# Side-chain preferences of an antibody Fv against a flagellar biosynthesis protein

The starting design is a 230-residue antibody Fv that sits mainly on the loops of its target, a flagellar biosynthesis protein from Actinomycetes. All structures and binding effects described here are predictions, and none has been measured.

Target, possibly a single domain: MTLHALRADALSSTTDGFALRLSLPWIRSLPVASLSGPVVRIDGAPSGPLLVQIGDRSIPSEALVHEREWWFVQDRVVLRGRRPVAPGAHEVTVVFELVVPYLQSGPDGPLRLPFTASRTLVTDAPTAVATVSRDVA

Starting design: VH: QITLKESGPTLVKPTQTLTLTCTFSGFSVDDIYVEVSWIRQPPGKALEWLASIFAWDQKLNNPSLKSRLTVTKDTSKNQVVLTMTNMDPVDTATYYCARTSHMITGDGISFVWGQGTLVTVSS VL: DIQMTQSPSSLSTSVGDRVTITCRASQGVHYDLAWYQQKPGKAPKLLIYAANILQSGVASRFSGSGSGTDFTFTISSLQPEDVATYFCQQYSNLPLTFGQGTKLEIK

A model of the two together, with the target as the first chain:
Amino acid sequence: MTLHALRADALSSTTDGFALRLSLPWIRSLPVASLSGPVVRIDGAPSGPLLVQIGDRSIPSEALVHEREWWFVQDRVVLRGRRPVAPGAHEVTVVFELVVPYLQSGPDGPLRLPFTASRTLVTDAPTAVATVSRDVA
Amino acid sequence: QITLKESGPTLVKPTQTLTLTCTFSGFSVDDIYVEVSWIRQPPGKALEWLASIFAWDQKLNNPSLKSRLTVTKDTSKNQVVLTMTNMDPVDTATYYCARTSHMITGDGISFVWGQGTLVTVSS
Amino acid sequence: DIQMTQSPSSLSTSVGDRVTITCRASQGVHYDLAWYQQKPGKAPKLLIYAANILQSGVASRFSGSGSGTDFTFTISSLQPEDVATYFCQQYSNLPLTFGQGTKLEIK
């Protein structure tokens, strides 16, 4: 019962920290605005505030509600953090919600579904399979 | 193991109301990630989605049939019930219930159908 | 409502041949498209979801491609057990809609 949110190549090092590519673990494509409150821990420690990379823009994760791009099932949202990651294996946990606009939980608005995924990831692992998967832009 | 089975009458007269029961095991209809759907297939024709039900009784209906369809659930009996009013010979079809988990796991998606039940609408 | 149009409606070919079936949506459905196999008297079996992702336990000779409105389903080398009706389904918009199917037979 392992959630398919982190592929083996999800974690990469960047010049100013890390990038974590989050796969959509939901059967239907959703607006990127459906991603709510992502939090990343690496080796048990919080990664700090996250930016979301959309094309050439980096926006605060809290501002995703204003975005109109789509998150297709095969594609990945790129989360950026300032915490450097060393080469090698790391325990990565991501916690987030999906806001599902076509479902209602009651008078308080659309359904919010919690997700947690944890995986041991190797920094900059090669992509193992030819794929049509893209970063959301 | 997830299983679903449709039950109800196999012969219905025009204008009568059809009631079909989907009895299932291996999951709860109160699972917030799960959708239970009714889908029919007229002989030799395309499948047609009728309705779905989620936890907390949220329901989605095919708009072309909305006034004729009611879907309810009974969590304690592991059942979902479809009621379809004013049956007509064109409603003759195999009726399926199906369970979809909207979460994607390492095993892919969970999309399980019942075996189906043929309902004939005839005088 | 989004109409799903499949081509061809039937196909007869030989074991080992490549089979290609197309599905066109009347409106864009992004990647929210599934392919099913259905044998007579049986419920449909999911082969492919999200246009191109193979369902667990499905043979690798099956594949899908496309996005938006134009989609292709391929069997790379037809096997005798692949005799069935194949159809697409969009799940981008309600109502969920299905193609009418392609009946596949072996010569």

Binder residues carry H: for the heavy chain or L: for the light chain, and target residues have no prefix. Numbering runs sequentially along each chain.

CDR-H3 makes backbone hydrogen bonds with T2, H4, P25 and I27. CDR-H1 covers the strand from L113 to F115, and CDR-H2 rests on L103, Q104 and L111. The light chain meets I27 to S29 and the loop spanning W70 to Q74.

## The light-chain edge and the hydrophobic contacts

The first design pairs L:D32H with L:I53F and leaves predicted binding about the same. Histidine preserves the aspartate's hydrogen bonds to S29 and also touches R28. Phenylalanine lies against Q74, which isoleucine only grazes, while L:H30 loses W70. The start remains the running best.

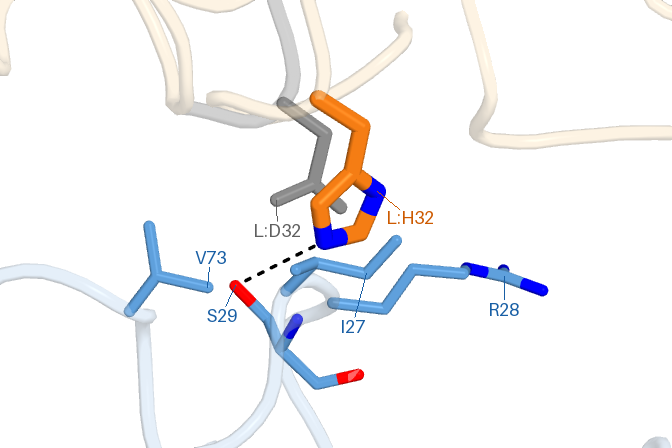
L:D32H near I27, R28, S29 and V73, with the old side chain gray, the new one orange and the target's residues blue. These views use one predicted model apiece and draw its polar contacts as dashes; some don't hold up in repeat predictions, and the text doesn't count them.

With L:I53L alone, the modelled interaction is essentially unchanged. Isoleucine skims V73 and Q74, and leucine skims only V73, so the shape of this side chain probably matters little. The edit is not kept.

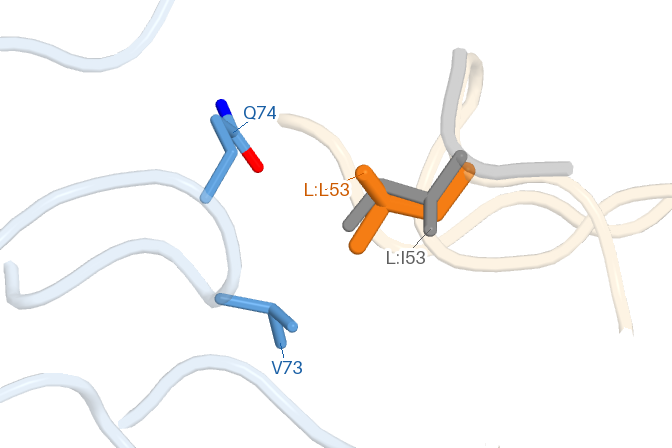
L:I53L beside target residues V73 and Q74.

A design carrying H:M103V and L:H30V is, by the model, about as likely to bind as the start. H:V103 retains the methionine's contacts with L3 and F115 and adds M1 and W26. L:V30 keeps F72 but gives up W70, and L:D32 loses part of its hold on S29. Gains and losses may cancel, and neither edit goes forward.

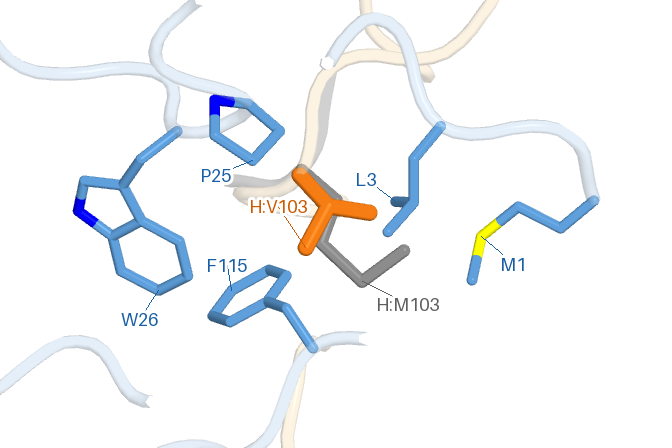
H:M103V among M1, L3, P25, W26 and F115.

H:F54Y has no appreciable effect on predicted binding. Either ring rests on L103, and the added hydroxyl finds no steady partner on the target. Phenylalanine stays.

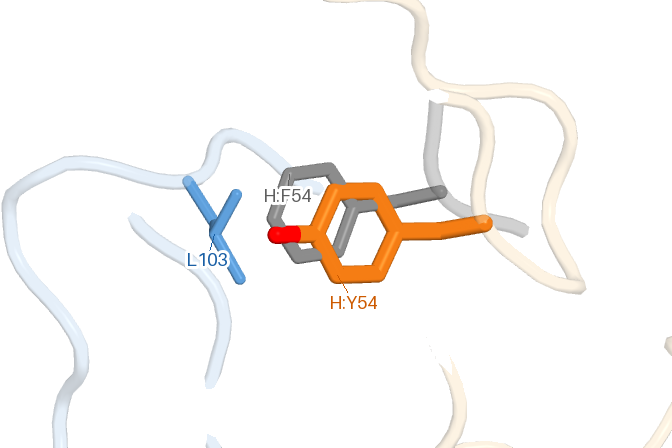
H:F54Y next to target residue L103.

## The target's N-terminus and the strand around P114

Together, H:H102N and H:G106Y are predicted to boost binding greatly. Asparagine, like histidine, lies against W26 and I27 and makes a backbone hydrogen bond with I27. Tyrosine keeps the glycine's backbone bond to T2, while adding packing against T2, L3 and H4 and hydrogen bonds to R119 and the L6 backbone. The extra contact plausibly helps, although this design cannot divide the credit. Both edits enter the running best.

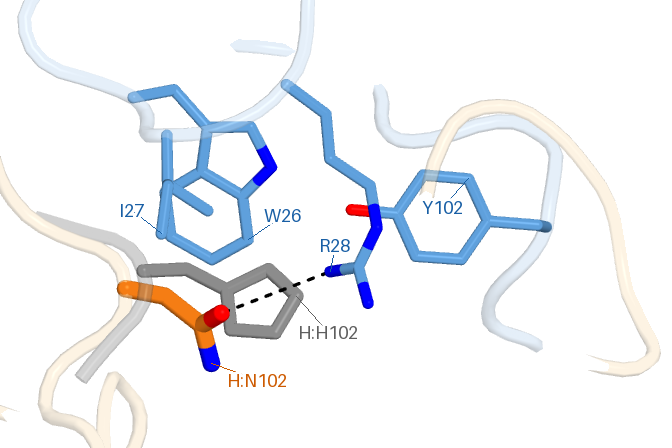
H:H102N with W26, I27, R28 and Y102 of the target.

The modelled interaction becomes far weaker with H:Y33H and H:I109L. Tyrosine covers L113 and F115 and hydrogen-bonds to the P114 backbone, whereas the shorter histidine makes no lasting contact. Neighbouring H:I32 also loses P114. Since H:L109 still touches I27, the missing tyrosine is the likelier cause. Both edits are dropped.

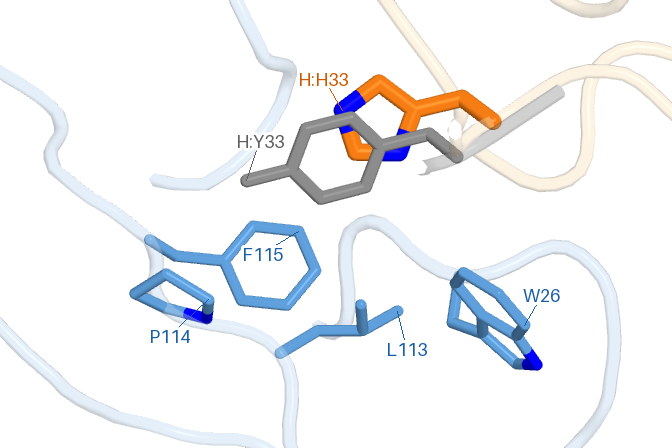
H:Y33H near W26, L113, P114 and F115.

Combining H:Y33I with L:D32S is expected to give a weaker binder. Isoleucine retains none of the tyrosine's contacts, which suggests that hydrophobicity alone is insufficient here. Serine still hydrogen-bonds to S29, but lacks the aspartate's bond to that residue's backbone and its packing against R28 and S29. Contacts with P114, L103 and I27 also lapse elsewhere. Either edit could be responsible, and neither is kept.

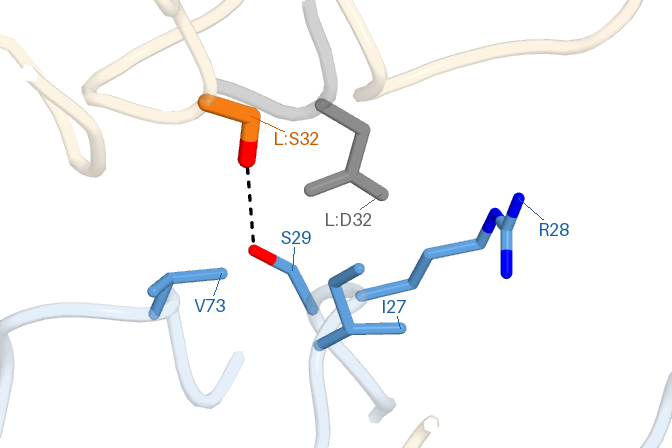
L:D32S alongside I27, R28, S29 and V73.

H:I32R with L:S92L is predicted to stabilize the complex. Arginine touches L113 and P114 as isoleucine does, probably through the aliphatic part of its side chain. L:L92 makes a backbone hydrogen bond to R28, where serine has no stable contact. Nearby, L:Y31 trades F72 for V132, L:A50 gains Q74 and L:H30 loses W70. The benefit cannot be assigned to one edit, and the pair joins the running best.

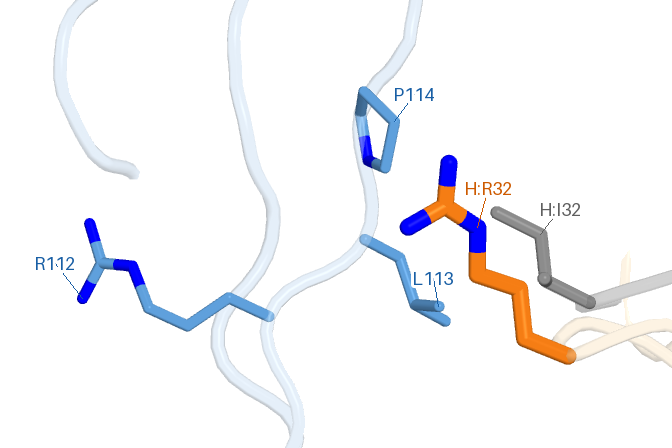
H:I32R beside R112, L113 and P114.

## The Q74 loop and the centre of the interface

L:Y31L leaves the complex about as stable in the model. Leucine keeps Q74 and lets go of V132, while CDR-H2 picks up S105 and Y102. An aromatic ring seems dispensable here, but the running best retains tyrosine.

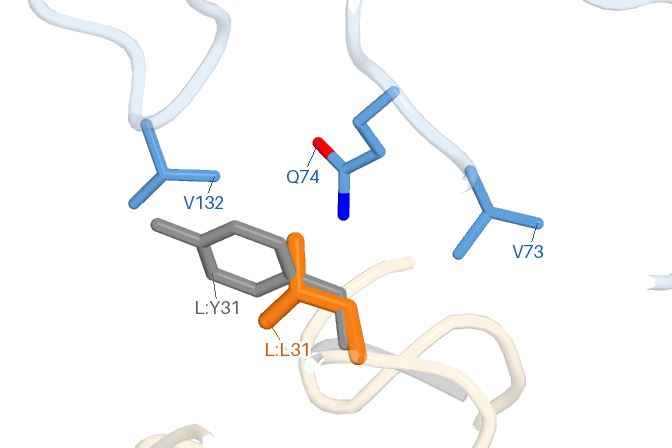
L:Y31L with V73, Q74 and V132.

The design with H:M103P and H:I104L is far less likely to bind, by the model. Proline loses the methionine's contacts with L3 and F115. H:I104 makes backbone bonds to H4 and P25 and nestles against P25, W26 and I27, but its replacement touches only Q74. The whole pose shifts, and H:Y33 loses its bond to P114. Proline restricts backbone geometry and may distort the loop, though leucine's different branching could contribute. Neither edit is retained.

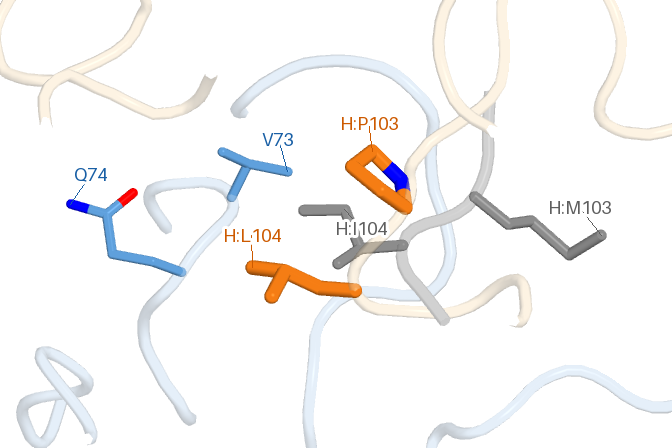
H:I104L and H:M103P near V73 and Q74, with the old binder laid onto the new pose.

Pairing H:Y33F with L:Y31Q is predicted to diminish binding. Phenylalanine keeps L113 and F115 and adds W26, but has no hydroxyl to offer the P114 backbone. Glutamine only brushes F72, Q74 and V132. Other binder residues lose contacts with F115, T2 and I27, although L:L92 gains W70. All three replacements of H:Y33 remove the P114 bond, which suggests that it matters, but each comes with a second edit. The running best stands.

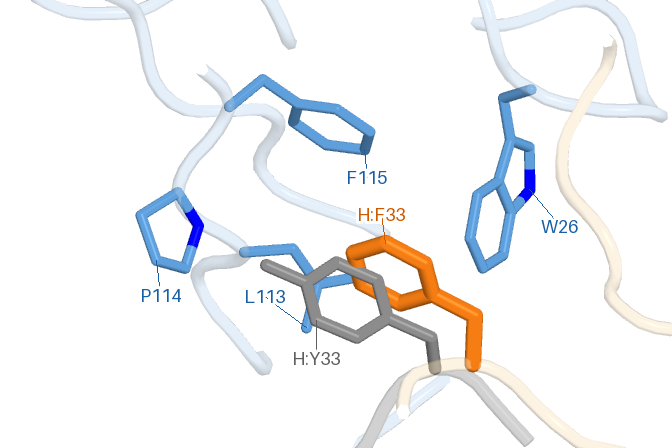
H:Y33F beside W26, L113, P114 and F115.

## R28 and the CDR-H3 contacts

L:L94E makes the modelled interaction neither clearly stronger nor weaker. A salt bridge with R28 replaces the leucine's packing there, CDR-H2 gains contacts with S105 and Y102, and L:A50 loses Q74. The cost of stripping water from the charges may offset their attraction. The edit is left out.

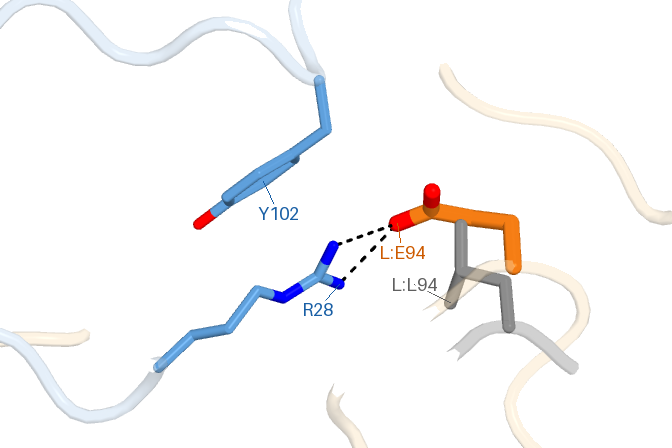
L:L94E near R28 and Y102.

H:T105E is predicted to destabilize the complex. Threonine sits against T2, whereas glutamate contacts M1 instead. A compact, neutral side chain may suit this part of the loop better than a long, charged one, so threonine stays.

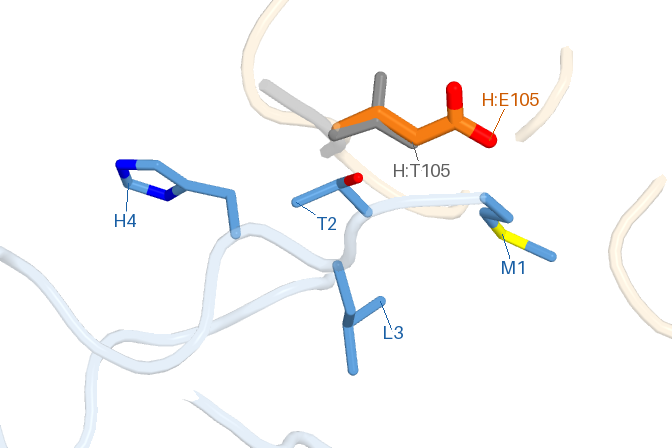
H:T105E alongside M1, T2, L3 and H4.

Restoring histidine through H:N102H yields a design expected to be a weaker binder. Both residues touch W26 and I27 and make the same backbone bond, so the contacts do not explain the difference. The single edit does isolate a predicted preference for asparagine, which is retained.

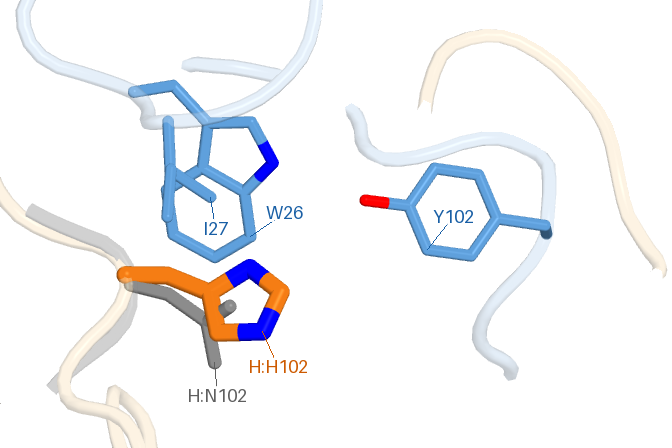
H:N102H with target residues W26, I27 and Y102.

With H:Y106E, the modelled interaction gets stronger. Glutamate keeps the backbone bond and packing at T2, gives up L3 and L6, and forms a hydrogen bond to H4 in place of packing against it. A carboxylate is a good partner for histidine, and this pairing may outweigh the ring's broader contact. Elsewhere, H:R32 moves from P114 to L111 and the R112 backbone, H:Y33 gains packing against P114, and H:T105 loses T2. This design becomes the running best.

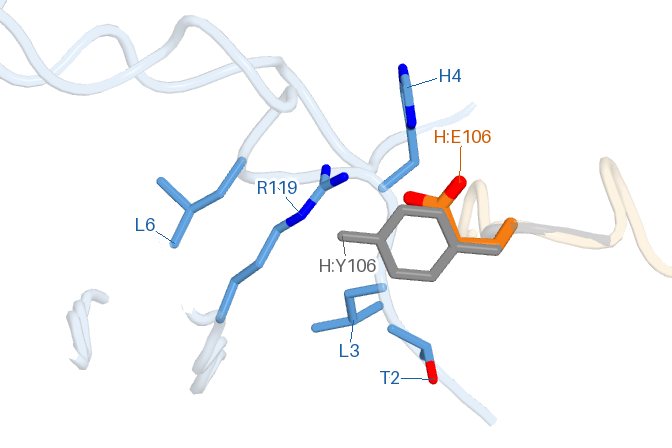
H:Y106E near T2, L3, H4, L6 and R119.

## The interface as a whole

The best design overall differs from the start by H:I32R, H:H102N, H:G106E and L:S92L, and is expected to be a much stronger binder. Its interface is predicted with confidence.

Best design: VH: QITLKESGPTLVKPTQTLTLTCTFSGFSVDDRYVEVSWIRQPPGKALEWLASIFAWDQKLNNPSLKSRLTVTKDTSKNQVVLTMTNMDPVDTATYYCARTSNMITEDGISFVWGQGTLVTVSS VL: DIQMTQSPSSLSTSVGDRVTITCRASQGVHYDLAWYQQKPGKAPKLLIYAANILQSGVASRFSGSGSGTDFTFTISSLQPEDVATYFCQQYLNLPLTFGQGTKLEIK

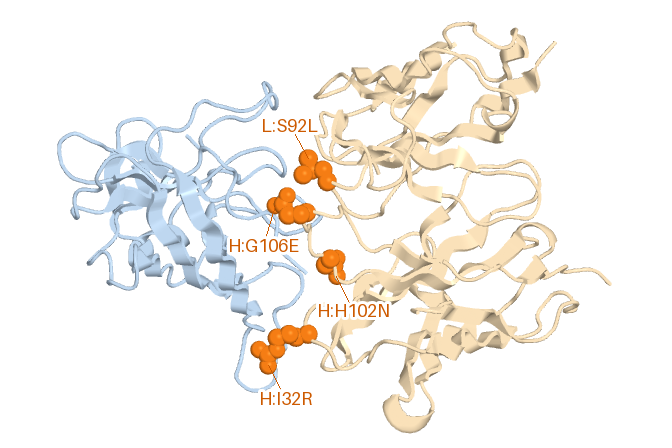
The whole final complex, with the target pale blue, the binder pale orange and side chains that differ from the start as orange spheres.

The predictions favor a CDR-H3 whose backbone pairs with T2, H4, P25 and I27. Within it, they prefer asparagine to histidine at H:102, threonine to glutamate at H:105, and glutamate to tyrosine at H:106, where it can bond to H4. Hydrophobic side chains at H:103 and H:104 cover L3, F115 and P25 to I27. On the strand, the favored residue at H:33 is tyrosine, which supplies both a ring and a hydrogen bond to P114. H:R32 and L:L92 are supported only as a pair.

The edits tried at H:54, L:53 and L:94 make little predicted difference, even when they add a salt bridge. The models chiefly argue against replacing H:Y33 and against changes that disturb the CDR-H3 backbone contacts, as proline at H:103 with leucine at H:104 does.